# Fitting a helical minibinder to eIF5A

The target is fungal eukaryotic translation initiation factor 5A (eIF5A): MSDHEEDQHQVEAQGSSGASLTFPMQCSGLRKNGHVVIKGRPCKIVDMSTSKTGKHGHAKVHLVAIDIFTGKKLEDISPSTHNMDVPNVKRTEYTLMDIDDDFLNLLNADGTPKDDVKVPEGEIGAQIKKEFAEGKELTITVVAAMGEEQAIAVRAVSGN

The starting binder is: RRRRVRRTKRRFLRAVRRFYRRLKRIQRRGGRKISRRRRRRLRREFFKIQRTFLKLFRQTRNDPKLRRTAELANLMLESVEELLLRVLARSSQ

Predicted starting complex, target first:
Amino acid sequence: MSDHEEDQHQVEAQGSSGASLTFPMQCSGLRKNGHVVIKGRPCKIVDMSTSKTGKHGHAKVHLVAIDIFTGKKLEDISPSTHNMDVPNVKRTEYTLMDIDDDFLNLLNADGTPKDDVKVPEGEIGAQIKKEFAEGKELTITVVAAMGEEQAIAVRAVSGN
Amino acid sequence: RRRRVRRTKRRFLRAVRRFYRRLKRIQRRGGRKISRRRRRRLRREFFKIQRTFLKLFRQTRNDPKLRRTAELANLMLESVEELLLRVLARSSQ
Repeated sequence: MSDHEEDQHQVEAQGSSGASLTFPMQCSGLRKNGHVVIKGRPCKIVDMSTSKTGKHGHAKVHLVAIDIFTGKKLEDISPSTHNMDVPNVKRTEYTLMDIDDDFLNLLNADGTPKDDVKVPEGEIGAQIKKEFAEGKELTITVVAAMGEEQAIAVRAVSGN
Repeated sequence: RRRRVRRTKRRFLRAVRRFYRRLKRIQRRGGRKISRRRRRRLRREFFKIQRTFLKLFRQTRNDPKLRRTAELANLMLESVEELLLRVLARSSQ
């Protein structure tokens, strides 16, 4: 009855198994606002264009994407039939219990603790610190992909 | 008063985090034998965490602004207790 393999059930892949960090998709199957791996980074596609100016008329797809963690713009040009890696991107909401130095002490919906996410840099991190100090109950949105996690949003839970 | 609550909350959360990580390691390693002494030690450690929760509850029960803190801490305590029971049940077979 022991299910050491239950960790595989926590991966929200589109039917993929194994490592489940990424799954393959033809470049022609990618869509704006979808995700793709470029130079080893999980990225969100912000623009796509197709050109038939390649040698022998083969279609090429120009991808412009933003690294979901660093915010840096990345570009790639690939044949439309080429398989691209697509990261499994998961967004989860947590309740903030405490800020202990650089870490968010978070509460999962099932009541288990999560303590391995740092306060993000920039406006979101500043907002989290400010609103938590004001005594507000905060919901933190954490994005996870390819072994990385980052808090990307905060909202106050209204009232009691 | 809020300084006292903050200190007790911090102590509770750190103890729970440490204990939860230990329980997850035990569960993950797949070792089926946990000695009777280690089982007692795990139970004693949980009871210490529970006592810290009760202190937090007493410090917060009369302040509506702090009641939610105790409620969330209790949810965490309950989830850790469930994991403890699963770990102990596997080891006792």

Binder helices 1 and 3 face target strands bearing the nonpolar M97 and L107, near P113 and the acidic D98, D100, D110, D115 and E137. Below, residues numbered 95 or higher belong to the target, and lower numbers to the binder. All structures and changes in binding are predictions, not measurements.

## Around target residues 107 to 115

Problem: R17 forms a salt bridge with D115, while S79 lies against G111 and T112 and hydrogen-bonds to the G111 backbone. What do R17V and S79G do?

Solution: The mutant is predicted to bind better and becomes the parent sequence. V17 rests on P113 and D115, G79 only grazes the target, and V16 and L75 reach P113 and L107. Smaller side chains may let the helices settle closer.

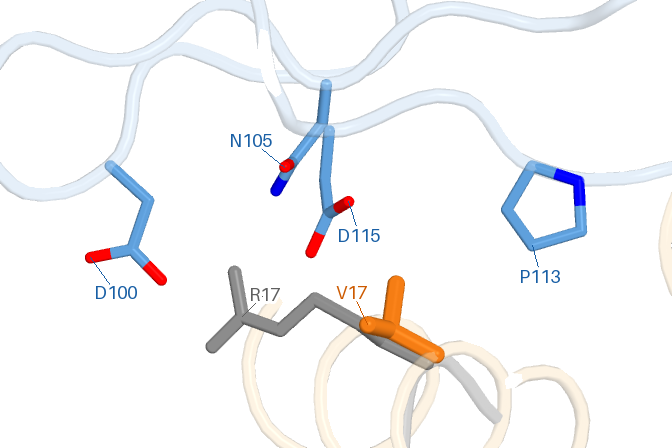
R17V near target D100, N105, P113 and D115, with the old side chain gray, the new one orange and target residues blue. Dashes in these pictures mark polar contacts in a single prediction; the text goes by what most predictions agree on, which may be fewer bonds.

Problem: V16 touches P113, L75 touches L107, and T69 has no lasting contact. How does a mutant with V16I, T69Q and L75F fare?

Solution: It is a predicted gain and becomes the parent sequence. F75 spreads across L107, A109, D110 and G111, while I16 and Q69 make no steady contact. The broad ring is the likeliest contributor, though it is not tested alone.

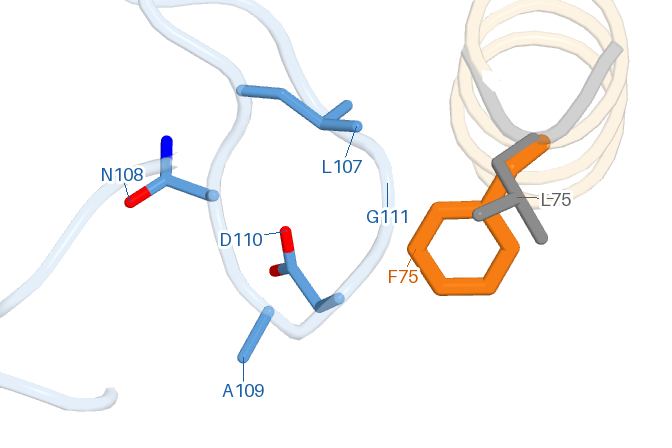
L75F beside target L107 through G111.

## The acidic residues and the wider scaffold

Problem: R14, R21 and R68 pair with D100, D115 and E137, respectively, and V17 meets P113 and D115. What follows from R14D, V17I, R21F and R68N?

Solution: The predicted loss is large, so the parent sequence stays. No reliable binding arrangement emerges. Stripping positive charge from an acidic site, and putting aspartate near D100, plausibly explains this.

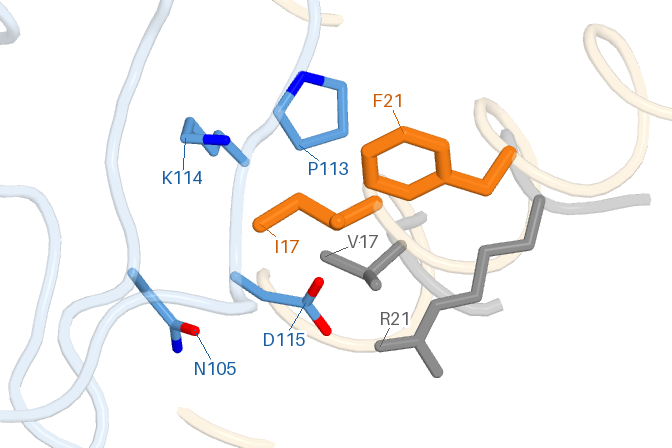
R21F and V17I, overlaid on the earlier design's pose, near target N105, P113, K114 and D115.

Problem: L13 sits on M97 and D98, whereas K24, N62 and L83 have no steady partners. What about L13V, K24R, N62D and L83K?

Solution: These substitutions are predicted to strengthen binding and enter the parent sequence. V13 keeps the leucine's partners, and K83 bridges to D110 and leans on T112. R14 adds D98 and the I99 backbone, as K9 lets go and R10 loses its backbone bond. The new charge pairs probably outweigh those losses.

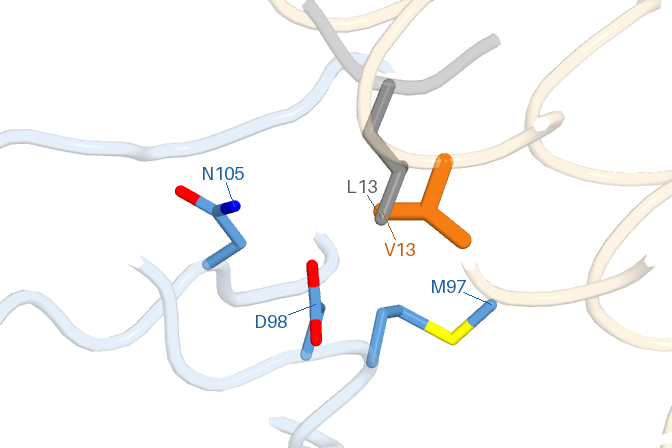
L13V beside target M97, D98 and N105.

Problem: R29, Q59 and L77 make no lasting contact with the target. Do R29A, Q59L and L77Y matter?

Solution: Predicted binding is about the same, and the parent sequence is kept. The replacements also stay clear of the target, which likely explains it.

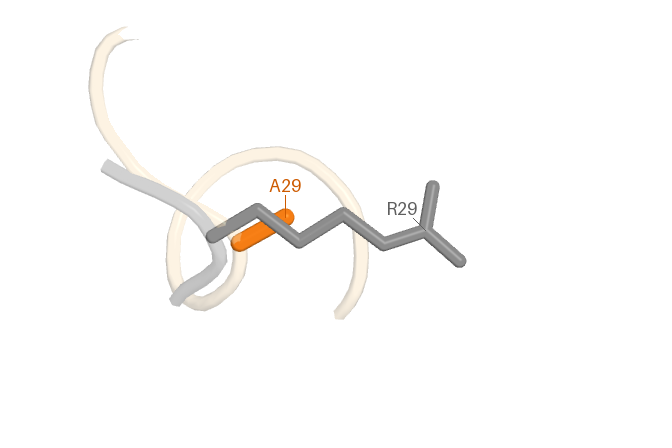
R29A, with no target residue close enough to draw.

## Helix 3 and its neighbors

Problem: R6 grazes A133 and G135, R68 pairs with E137, L72 touches M97, and F75 covers L107 and A109 through G111. What do R6W, R68E, L72A and F75L do?

Solution: The mutant is expected to be a weaker binder and is dropped. E68 puts negative charge beside E137, L75 reaches only L107, and K83 loses its hold. A72 still touches M97, and W6 only skims the surface. Repulsion and reduced coverage probably both contribute.

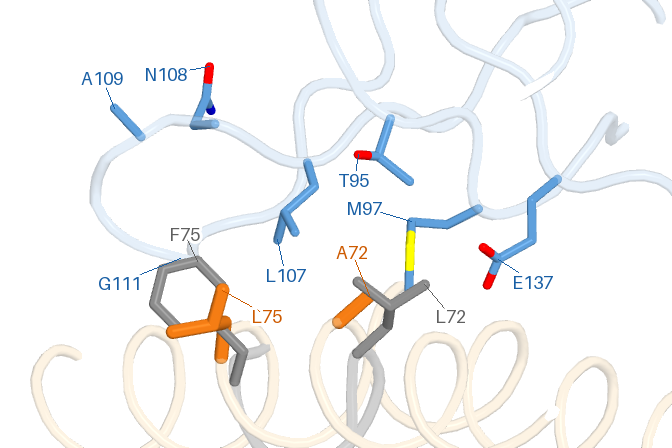
F75L and L72A near target T95, M97, L107, A109, G111 and E137.

Problem: R21 pairs with D115, M76 lies on M97 and L107, and K83 pairs with D110. How do R21Y, M76W and K83N fare?

Solution: They are predicted to weaken binding sharply, leaving the parent sequence in place. The complex has no dependable model. Salt bridges are removed, and tryptophan may be too bulky where a flexible methionine fits.

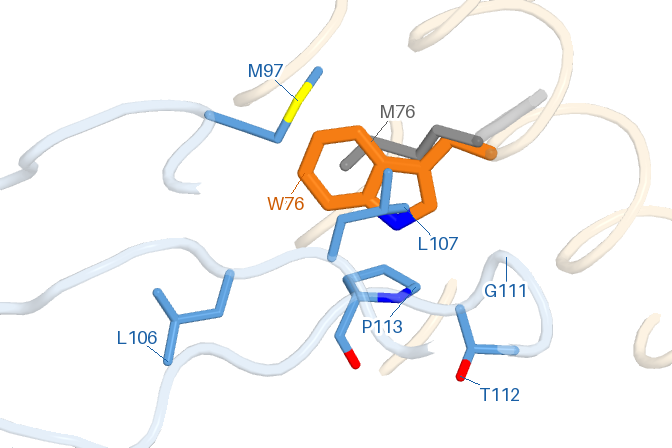
M76W among target M97, L106, L107, G111, T112 and P113.

Problem: R10 pairs with D98, R21 with D115, and F75 covers L107 and A109 through G111. What happens with R10Q, R21Q and F75Y?

Solution: Little change in binding is predicted, so the parent sequence remains. Q10 only brushes D98, but Q21 hydrogen-bonds to D115. Y75 keeps the ring's contacts and bonds to the A109 backbone. These hydrogen bonds may offset the lost salt bridges.

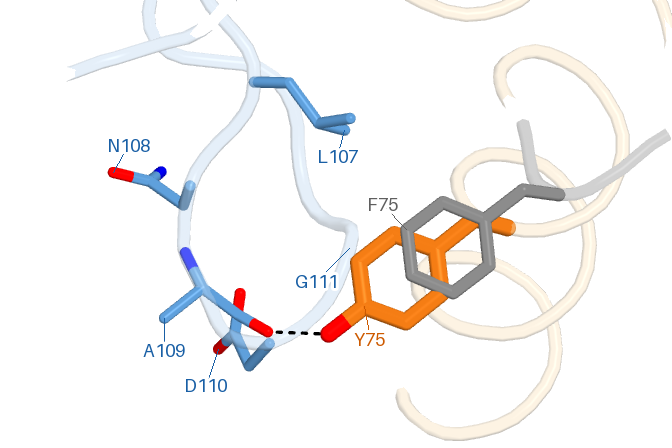
F75Y beside target L107 through G111.

## Around target M97 and D98

Problem: V13 touches M97 and D98, V17 touches N105, P113 and D115, L72 meets M97, and F75 rests on L107 and the following turn. What do V13A, V17Y, L72E and F75Y do?

Solution: This mutant is predicted to bind far worse and is set aside. The binder docks differently: Y17 makes broad contact, but A13 loses D98, E72 leaves M97, and Y75 leaves L107. Since Y75 was tolerated before, bulk at 17, charge at 72 or the smaller A13 seem likelier causes.

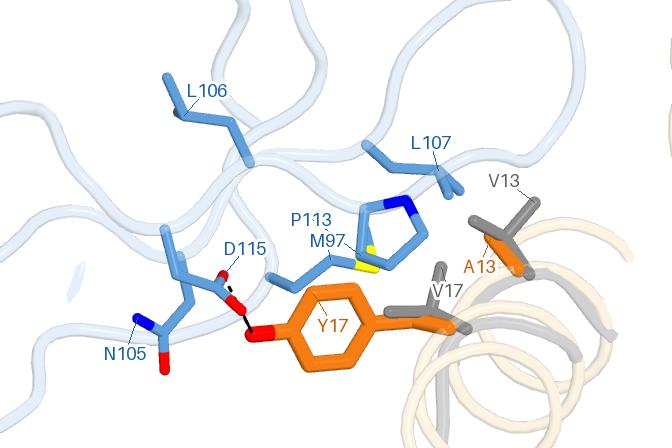
V17Y and V13A, with the old binder overlaid on the new pose, near target M97, N105, L107, P113 and D115.

Problem: R14 engages D98, D100 and the I99 backbone, R21 pairs with D115, and A73 grazes M97. What about R14K, R21N and A73E?

Solution: A predicted loss leaves the parent sequence unchanged. K14 keeps only the D100 salt bridge, N21 hydrogen-bonds to D115, and E73 touches M97. Lysine preserves the charge, but probably cannot serve several partners as arginine's branched tip does.

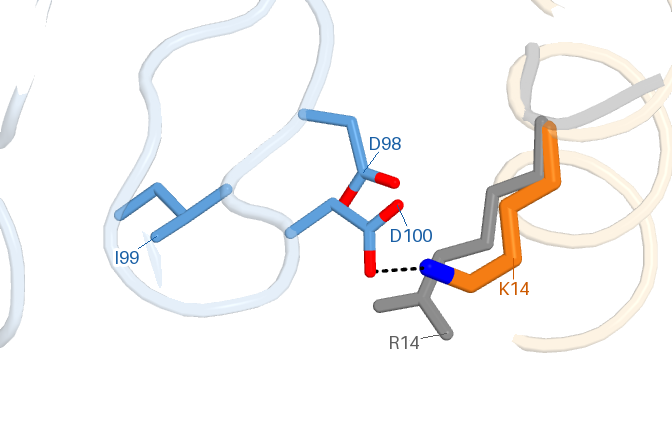
R14K beside target D98, I99 and D100.

Problem: V13 sits on M97 and D98, R68 pairs with E137, A73 grazes M97, and K83 pairs with D110. How do V13L, R68K, A73P and K83H fare?

Solution: A much weaker binder is expected, and the parent sequence stands. L13 touches only M97, while K68 and H83 lose their partners. P73 still grazes M97, but proline lacks a backbone NH and may distort helix 3.

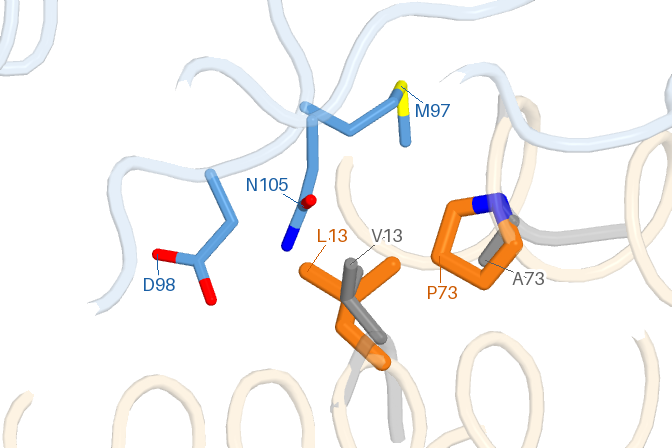
V13L and A73P near target M97, D98 and N105.

## Near target P113 and E137

Problem: I16 brushes P113, R21 pairs with D115, R68 pairs with E137, and A73 grazes M97. What follows from I16F, R21Q, R68Y and A73E?

Solution: Binding is predicted to weaken greatly, and the mutant is discarded. No trustworthy pose is found. Q21 was tolerated in other company, so suspicion falls more on crowding by F16, the loss of R68 or the acidic E73.

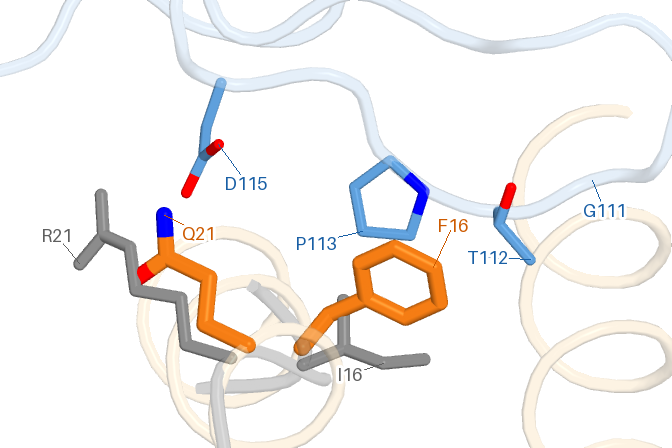
R21Q and I16F, overlaid on the earlier design's pose, near target G111, T112, P113 and D115.

Problem: R24 has no steady partner, R68 pairs with E137, and G79 skims D110 through T112. What do R24E, R68H and G79P do?

Solution: They bring a large predicted loss and are not kept. E24 stays unengaged, H68 hydrogen-bonds to E137, P79 presses on G111 and T112, and K83 loses D110 and T112. Proline may bend the helix, compounding the lost salt bridge at 68.

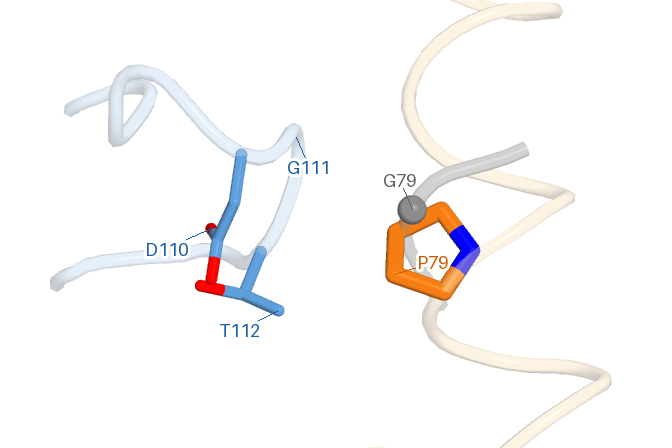
G79P beside target D110, G111 and T112.

## Along helices 2 and 3

Problem: Neither K65 nor S92 holds on to the target. Do K65V and S92L matter?

Solution: Predicted binding hardly moves, and the parent sequence stays. Neither replacement engages the target, and a new contact between M76 and P113 brings no evident benefit.

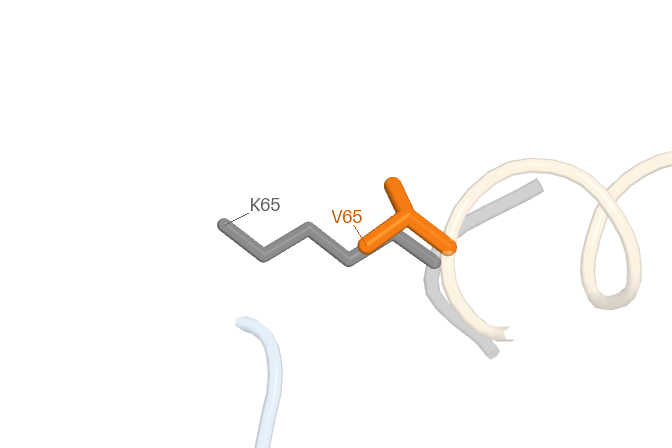
K65V, with no target residue close enough to draw.

Problem: L42 and L85 likewise lack steady target contacts. What about L42A and L85Q?

Solution: The mutant is predicted to bind about as well as the parent sequence, which is retained. Both positions remain off the interface, the likely reason.

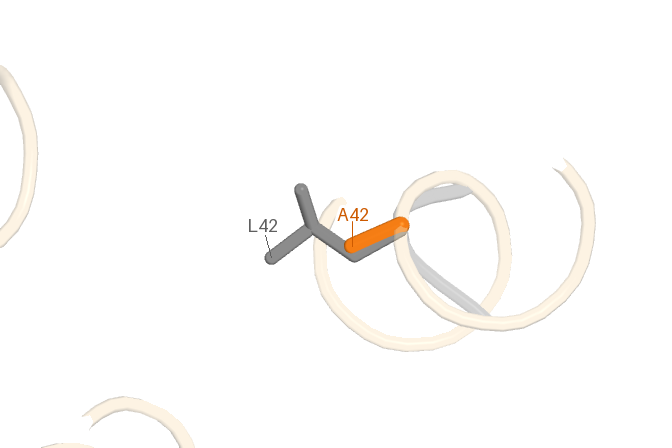
L42A, with the old binder overlaid on the new pose and no target residue close enough to draw.

## What this target wants

The best design carries L13V, V16I, R17V, K24R, N62D, T69Q, L75F, S79G and L83K. Its interface is confidently modelled, and it is predicted to bind far better than the start.

Its sequence is: RRRRVRRTKRRFVRAIVRFYRRLRRIQRRGGRKISRRRRRRLRREFFKIQRTFLKLFRQTRDDPKLRRQAELANFMLEGVEEKLLRVLARSSQ

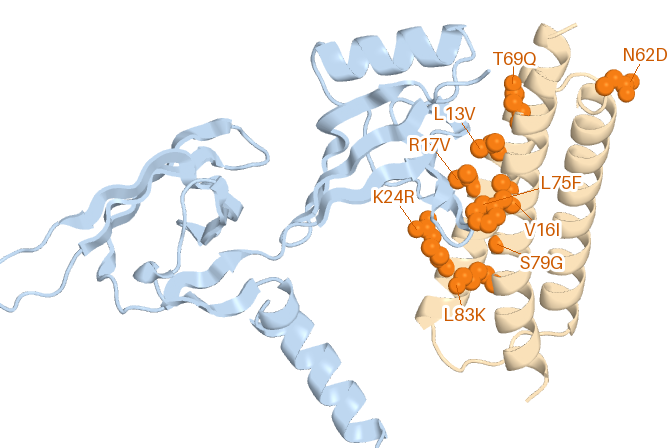
The final complex, with the target pale blue, the binder pale orange and side chains that differ from the start as orange spheres.

The predictions favor a nonpolar center ringed by positive charge. At the rim, they favor R14 for D98, D100 and the I99 backbone, R68 for E137, and K83 for D110. Every mutant replacing one of these is predicted to bind worse, though always alongside other substitutions. R10 and R21 add salt bridges to D98 and D115, but tolerate glutamine when combined with F75Y.

In the center, the predictions favor compact valines at 13 and 17, Y20 against T112 and P113, L72 on M97, and M76 on M97 and L107. An aromatic ring suits 75, with glycine at nearby 79. They disfavor mutants with acidic residues facing the target, prolines within helix 3, or large rings at 16, 17, 21 or 76.